# Fitting a helical minibinder to a Flavobacterium YchJ protein

This site on a YchJ family protein from Flavobacterium sp. posed a problem of mixed chemistry. Spread over a helix, several strands and their connecting loops, it set aromatic rings beside carboxylates and exposed backbone. A binder had to cover the greasy parts without depriving the polar groups of partners. All structures and binding effects described here were computed, not observed experimentally.

Target sequence: MNHTNPCPCGSHLTLEECCLPYIQYEAMVTTSEKLMRSRFTAFYLHDAEYLYKTTHVSQKKYTNKSDILTWAQQNIWQKLEILNSTENTVEFKAYYLDENKIQQIHHEKSTFILFQNHWFYVDGKFY

Starting binder, a 92-residue minibinder: SEERRERQERKVYQAIWPMRMEISAVFNFLERARRGGASEKRVRYQIEKVNRYIEKGEKVLREVSDDDEDVEFLRRLVEQAKRLRKKLRELL

The two are predicted to dock like this:
């Protein structure tokens, strides 16, 4: 991986300086927005382990890493646009190419929770 | 058995997530098309795609029990997708 590439999350930092330390468990995620950015980057990188571990336990009944990997691999994730952030919500648009390489937009207001000093994705409202 | 029940619950959940993603994609396409138009070819693509997801959701609904909250949620998503499909067709 070229460490000089811009981070997929759109922060204007390189991947190595932005989301990679979180995805590699070398730094602690301190805000819900940083979790959202790192989860988008994990979708881009197809890192199902990071996505699974950062999903709140209330949702893990329905999801395993294999399913997450399949979902991530069906699309080519292009761009994340953060529209609004609060302490525990992030509203965003994720731009991706679908299975036929046609651009689609996913719009969501995600809810996050801080549990035992770790941020987790809970669910969201989809628009 | 418990394993069989868990497999059916997972099947429903696996249909819900892609359906929610597709609904969002169609909704956002419709918003953009209303503001700036869209080619007939692109509209037909979105119709074809959402139709595939509707068919997949309906297949799962025929294979599982009717009384689960997740099954009812999937049914509502299928109905929402059908309403969006109608709106897409109105652009033609």
């Amino acid at each position: 991986m070229n460490h000089t590439n811009p981070c997929p999350c759109g922060s204007h930092l390189t991947l190595e300086e932005c989301c990679l330390p979180y995805i590699q468990y070398e730094a602690m995620v301190t805000t819900s927005e940083k979790l959202m950015r790192s989860r988008f980057t994990a979708f881009y990188l197809h890192d199902a382990e990071y996505l699974y571990k950062t999903t709140h336990v209330s949702q893990k009944k329905y999801t395993n890493k294999s399913d997450i990997l399949t979902w991530a691999q069906q699309n080519i994730w292009q761009k994340l646009e953060i529209l609004n952030s609060t302490e525990n919500t992030v509203e965003f648009k994720a731009y991706y190419l679908d299975e036929n390489k046609i651009q689609q937009i996913h719009h969501e207001k995600s809810t996050f929770i801080l549990f035992q000093n770790h941020w987790f994705y809970v669910d969201g409202k989809f628009y | 058995s418990e394993e069989r029940r868990e497999r059916q619950e997972r099947k429903v959940y696996q249909a819900i997530w892609p359906m929610r993603m597709e609904i969002s994609a169609v909704f956002n396409f419709l918003e953009r098309a209303r503001r700036g138009g869209a080619s007939e070819k692109r509209v037909r693509y979105q119709i074809e795609k959402v139709n595939r997801y509707i068919e997949k959701g309906e297949k799962v609904l025929r294979e599982v029990s009717d009384d689960d909250e997740d099954v009812e949620f999937l049914r509502r998503l299928v109905e929402q997708a059908k309403r969006l499909r109608k709106k897409l067709r109105e652009l033609l």

The binder's first helix ran from the target's Asp67 and Trp71 to its terminal Phe126 and Tyr127, while the second faced the stretch from Asp98 to Gln104. Each mutant was made from, and compared with, the best design so far, called the incumbent. Mutated residues always belong to the binder, and their contact partners to the target.

## Arg10Glu + Arg20His

Both arginines, on the first helix, formed salt bridges: Arg10 with Asp67, and Arg20 with Asp123. Arg20 also hydrogen-bonded to the Gly124 backbone and lay against Phe126. The mutant was far less likely to bind, by the model, and could not be placed reliably. Glutamate probably repelled Asp67, and histidine is shorter than arginine and mostly neutral, but either mutation could have done the damage.

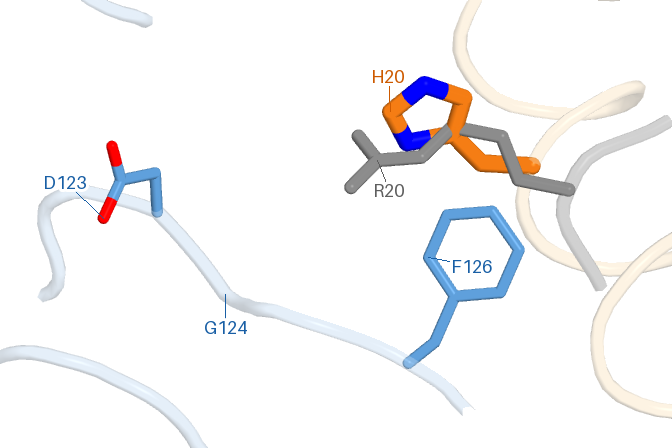
Arg20His near the target's Asp123, Gly124 and Phe126, with the old side chain in gray, the new one in orange and target residues in blue. Only one of the repeated predictions is pictured each time, with dashes for its possible hydrogen bonds; a bond that most other predictions lack is treated as absent in the text.

## Gln14Arg + Tyr45Ser

Gln14 hydrogen-bonded to Asp67. On the second helix, Tyr45 rested against Asp98, Asn100 and Ile102, hydrogen-bonding to the aspartate and asparagine. Predicted binding was greatly reduced, and no dependable arrangement emerged. Serine keeps a hydroxyl but lacks the ring's reach and surface, a plausible cost, although the arginine may have contributed too.

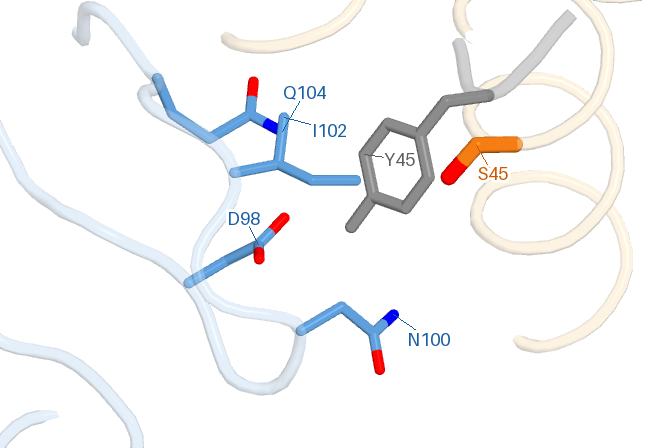
Tyr45Ser with the target's Asp98, Asn100, Ile102 and Gln104.

## Phe27Glu

Phe27, farther along the first helix, leaned on Tyr127. Its replacement by glutamate was predicted to bind much more weakly, leaving the complex without a trustworthy pose. A carboxylate is costly to strip of water and presumably suited this aromatic patch poorly.

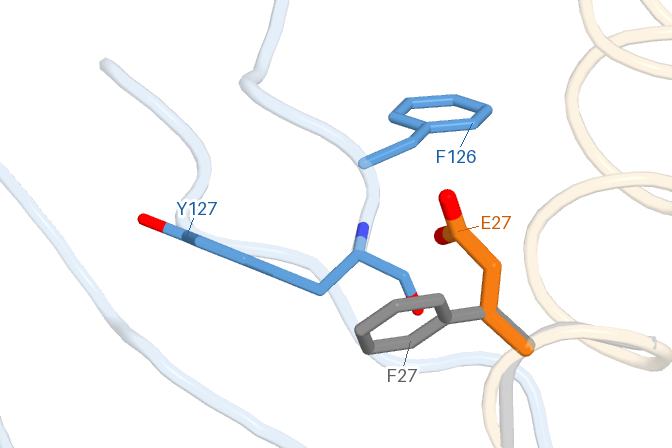
Phe27Glu laid onto the earlier design's pose, beside the target's Phe126 and Tyr127.

## Trp17Phe + Pro18Phe

These first-helix neighbours faced Trp71, which Trp17 packed against and Pro18 only grazed. The mutant was predicted to bind more tightly and became the incumbent.

Phe17 now met Asp67, Ile68 and Trp71, and Phe18 covered Asp67, Thr70 and Trp71. Elsewhere the binder's Tyr13 reached Lys61 and its Ser24 reached Phe126, while its Met21 left Tyr96 and His106. The rings probably covered the target helix more fully, and removing a proline may have steadied the binder's own helix. Neither mutation was tested alone.

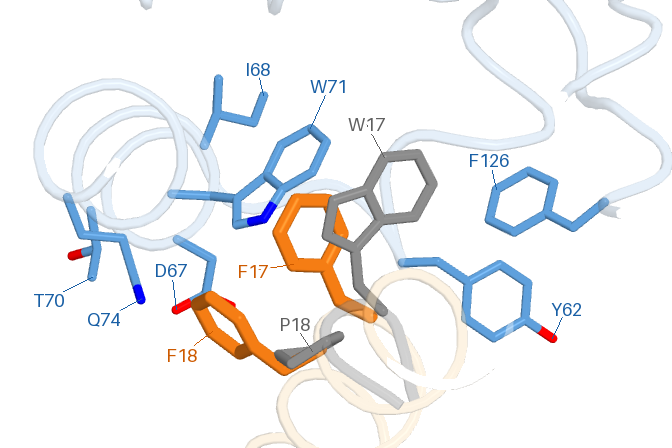
Trp17Phe + Pro18Phe amid target residues including Asp67, Ile68, Thr70 and Trp71.

## Glu22Lys

Glu22, on the first helix, had no persistent partner on the target. With its charge reversed, the design was predicted to bind far worse. Lys22 settled against Trp71, the binder's Arg20 lost Gly124 and Phe126, and its Met21 also left Phe126, though salt bridges appeared elsewhere. The interface had evidently shifted, but these contacts did not clearly explain so large a penalty.

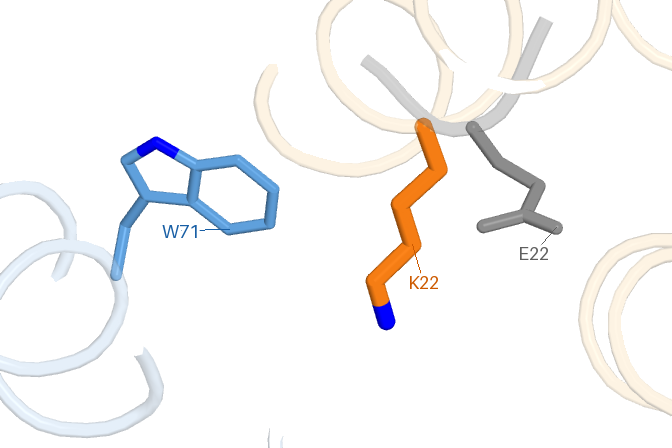
Glu22Lys beside the target's Trp71.

## Glu22Lys + Glu31Lys

Here the same reversal was paired with another at Glu31, a first-helix residue that also lacked a steady contact. Predicted binding fell sharply. Lys22 again lay on Trp71, with the same losses at Gly124 and Phe126, while Lys31 touched Tyr127. That contact and fresh hydrogen bonds to the target's Ile105 and His107 backbone apparently offered no rescue.

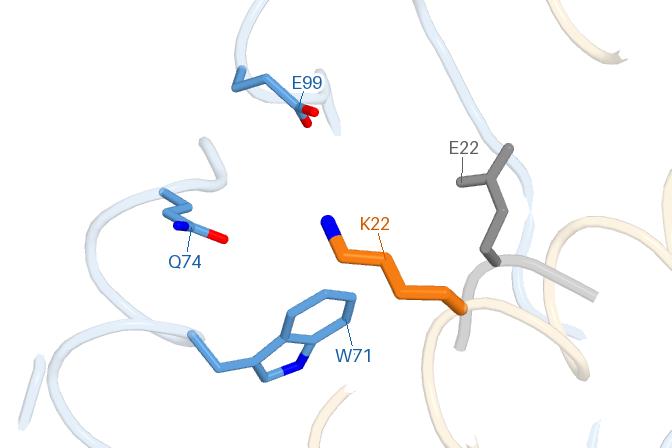
Glu22Lys with the target's Trp71, Gln74 and Glu99.

## Tyr13Asp

Tyr13, early in the first helix, packed against Lys61 and Tyr62 in a target loop. Predicted binding was essentially unchanged, and the incumbent stayed. Asp13 merely brushed Lys61, suggesting that the ring's packing at this edge was dispensable.

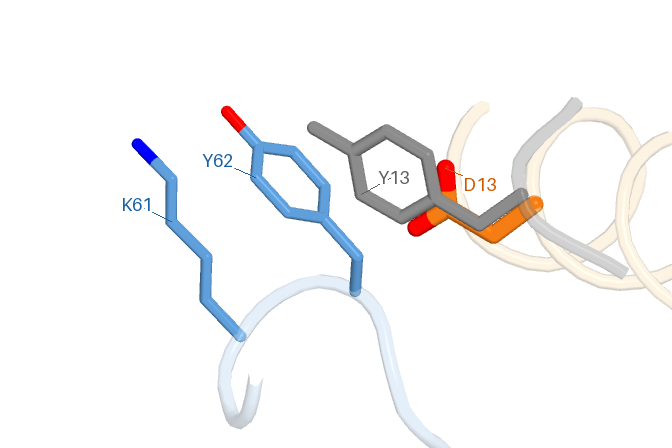
Tyr13Asp near the target's Lys61 and Tyr62.

## Phe18Leu + Lys49Phe

Phe18 spanned Asp67, Thr70 and Trp71, while Lys49, on the second helix, lay against Asp98. This mutant was predicted to bind more weakly. Leu18 retained only Trp71, Phe49 touched Asp98 and Gln104, and the binder's Arg52 lost its salt bridge to Glu99. Thinner coverage of the target helix was a likely cost, but so was exchanging a positive charge for a ring beside an acidic residue.

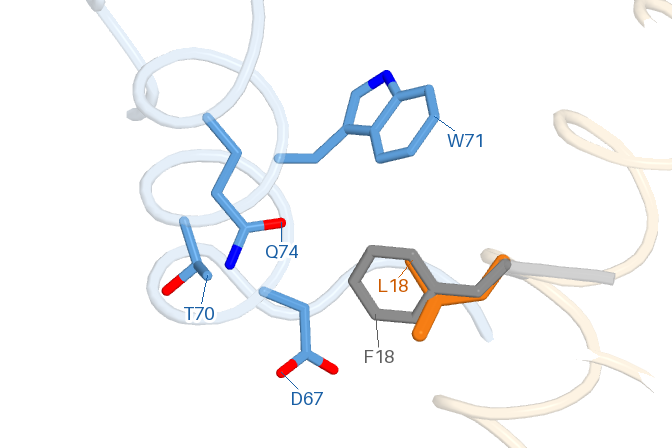
Phe18Leu with the target's Asp67, Thr70, Trp71 and Gln74.

## Glu22Lys + Gln46Glu

The mutation of the unpartnered Glu22 was next combined with one at Gln46, which hydrogen-bonded to Gln104 from the second helix. By the model, the mutant was about as likely to bind as the incumbent, which was retained.

Glu46 kept the hydrogen bond, and the binder's Lys49 formed salt bridges with Asp98 and Glu99. Lys22 now skimmed Gln104 instead of lying on Trp71. Gln46Glu thus appeared to offset the lysine's penalty, perhaps by drawing it away from the tryptophan or restoring some charge balance.

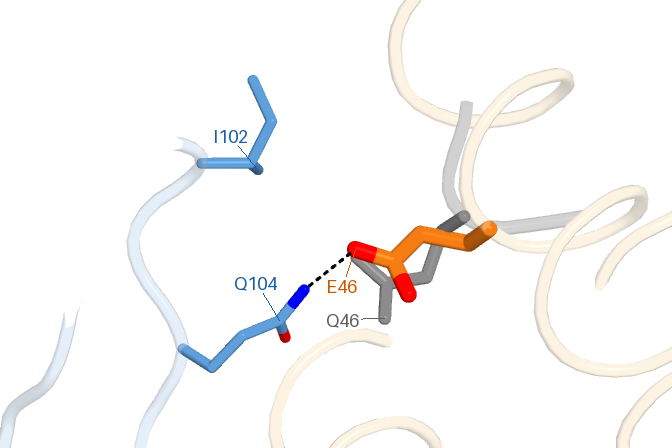
Gln46Glu beside the target's Ile102 and Gln104.

## Gln14Met + Tyr45Phe

Gln14 packed against and hydrogen-bonded to Asp67, and Tyr45 still engaged Asp98, Asn100 and Ile102. The model made this mutant much less likely to bind and found no convincing placement for it. Both mutations roughly preserved size while removing hydrogen-bonding groups, so polar recognition probably mattered at one or both positions.

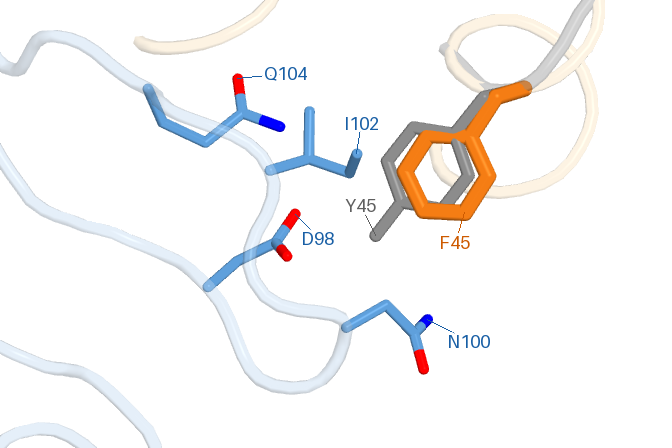
Tyr45Phe laid onto the earlier design's pose, with the target's Asp98, Asn100, Ile102 and Gln104.

## Arg20Leu

Arg20 engaged Asp123, the Gly124 backbone and Phe126. With leucine there, the design was predicted to bind worse. Leu20 still packed on Phe126 but could make neither polar interaction, and the binder's Ser24 lost its hydrogen bond to the His107 backbone. Nonpolar contact alone seemed not to replace arginine beside this aspartate.

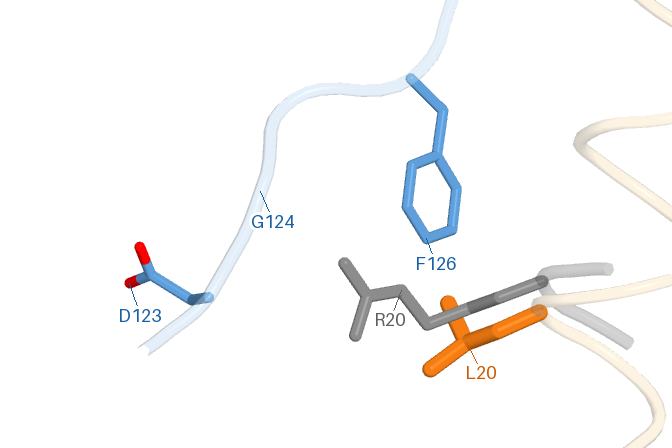
Arg20Leu near the target's Asp123, Gly124 and Phe126.

## Arg10Ile + Met21Glu

In the incumbent, Arg10 hydrogen-bonded to and packed on Asn64 besides pairing with Asp67, and Met21 touched both Trp71 and Phe126. Predicted binding was reduced. Ile10 made no lasting contact, Glu21 kept only Trp71, and the binder's Arg20 slipped from Gly124 and Phe126. Losing a salt bridge and putting a charge among aromatic rings were both plausible causes.

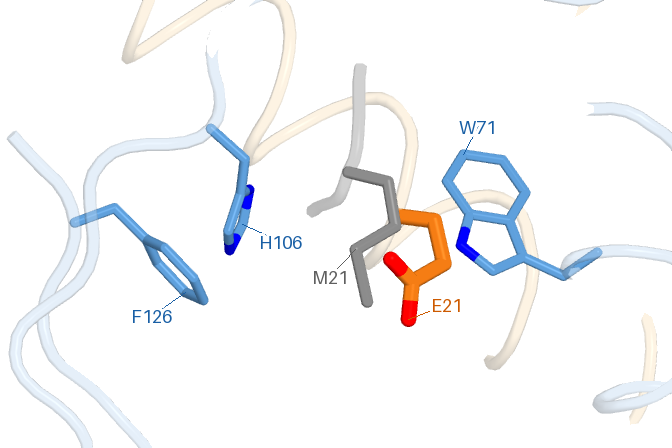
Met21Glu with the target's Trp71, His106 and Phe126.

## Asn28Thr

Asn28, late in the first helix, rested on Ile105 in a target strand. The mutant was predicted to bind about as well as the incumbent and did not displace it. Thr28 made the same contact, which another small polar side chain could apparently supply.

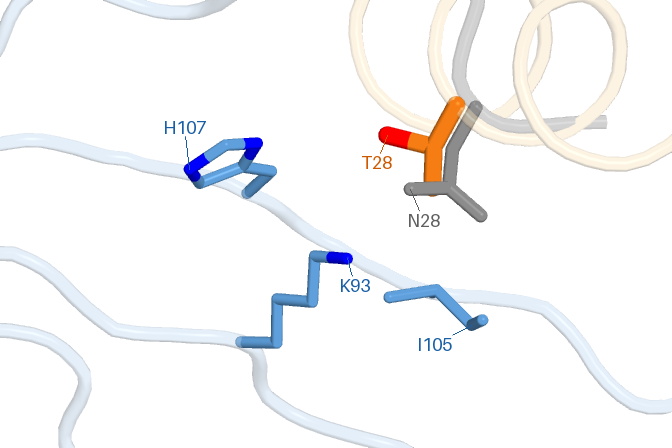
Asn28Thr near the target's Lys93, Ile105 and His107.

## Arg52Asn

Arg52 reached from the second helix to form a salt bridge with Glu99. The mutation left predicted binding about where it was, so it was not kept. Asn52 had no regular partner. The lost ion pair was probably worth little, as is common where water competes at an interface's rim.

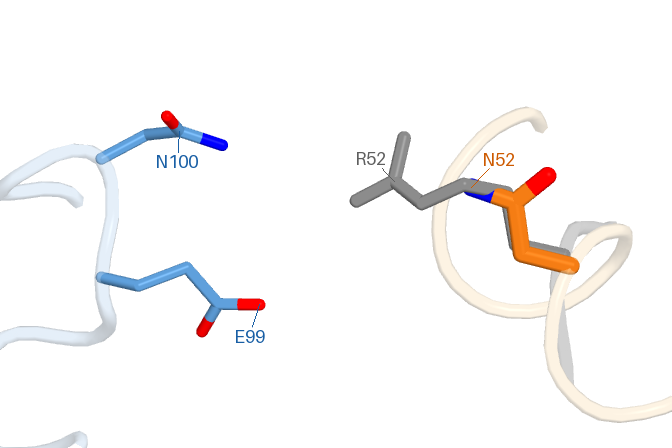
Arg52Asn beside the target's Glu99 and Asn100.

## Arg10Lys + Arg42Gln

Arg10 held Asn64 and Asp67, while Arg42, on the second helix, lay on Ile102 and hydrogen-bonded to the Gln103 backbone. The mutant was less likely to bind, by the model. Neither replacement maintained a target contact, even though lysine preserved the charge. Arginine's reach and broad hydrogen-bonding head may have mattered at either position.

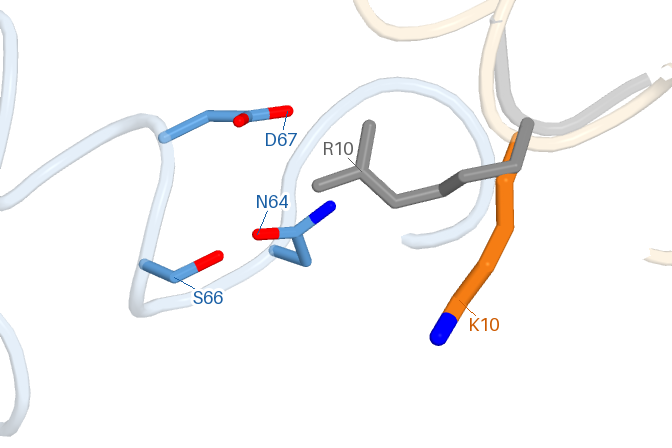
Arg10Lys with the target's Asn64, Ser66 and Asp67.

## Phe27Ile

Phe27 still packed against Tyr127. With isoleucine in its place, predicted binding improved, and this mutant became the incumbent.

Ile27 sat against Phe126 instead, and the binder's Asn28 gained packing on His106 and His107 and a hydrogen bond to the His107 backbone. The binder's Arg20 gave up Gly124 and Phe126, and its Met21 left Phe126, so those same losses could hardly explain the Glu22Lys penalty alone. Unlike glutamate, isoleucine kept the position nonpolar, and its smaller size may have let the helix settle closer to the strand.

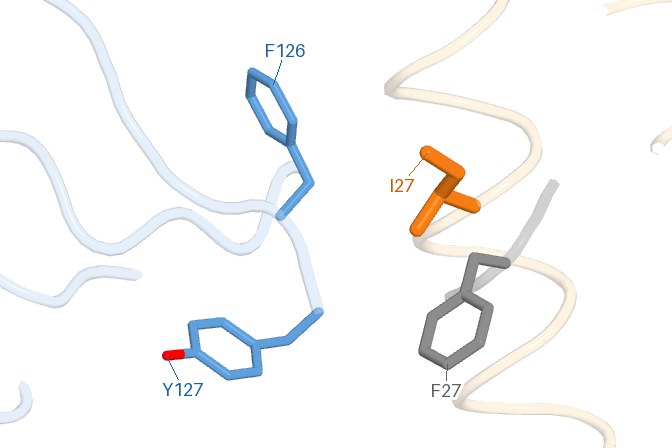
Phe27Ile beside the target's Phe126 and Tyr127.

## What this target wants from a binder

The best design carried Trp17Phe + Pro18Phe + Phe27Ile and was predicted to bind far more tightly than the start, with a confidently modelled interface.

Final binder: SEERRERQERKVYQAIFFMRMEISAVINFLERARRGGASEKRVRYQIEKVNRYIEKGEKVLREVSDDDEDVEFLRRLVEQAKRLRKKLRELL

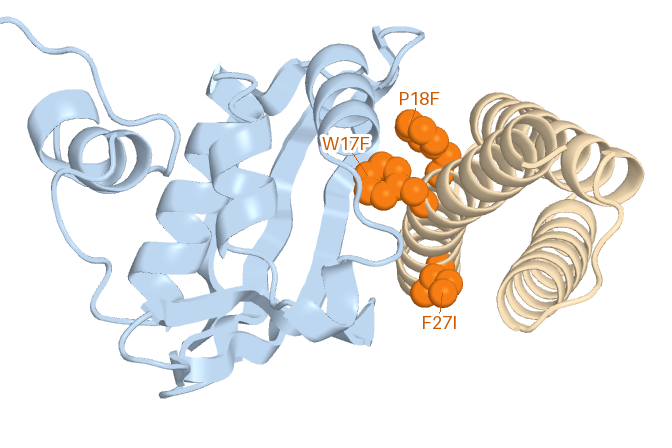
The final complex, with the target in pale blue, the binder in pale orange and side chains that differ from the start as orange spheres.

The predictions favored nonpolar cover on the target's aromatic patches: the binder's Phe17 and Phe18, alongside Met21, around Trp71, and a compact hydrophobe at position 27 against Phe126.

Around these, they favored keeping the binder's polar contacts: Arg10 and Gln14 near Ser66 and Asp67, Arg42 on the Gln103 backbone, and Tyr45 against Asp98 and Asn100. These were only mutated in pairs, so their individual importance remained uncertain. Arginine outperformed leucine at position 20, although it had no steady contact in the final model. Binder positions 13, 28 and 52 tolerated the substitutions tried.

The predictions argued against glutamate at position 27, lysine at 22 without the accompanying Glu46, and stripping the hydrogen-bonding groups from positions 14 and 45 together.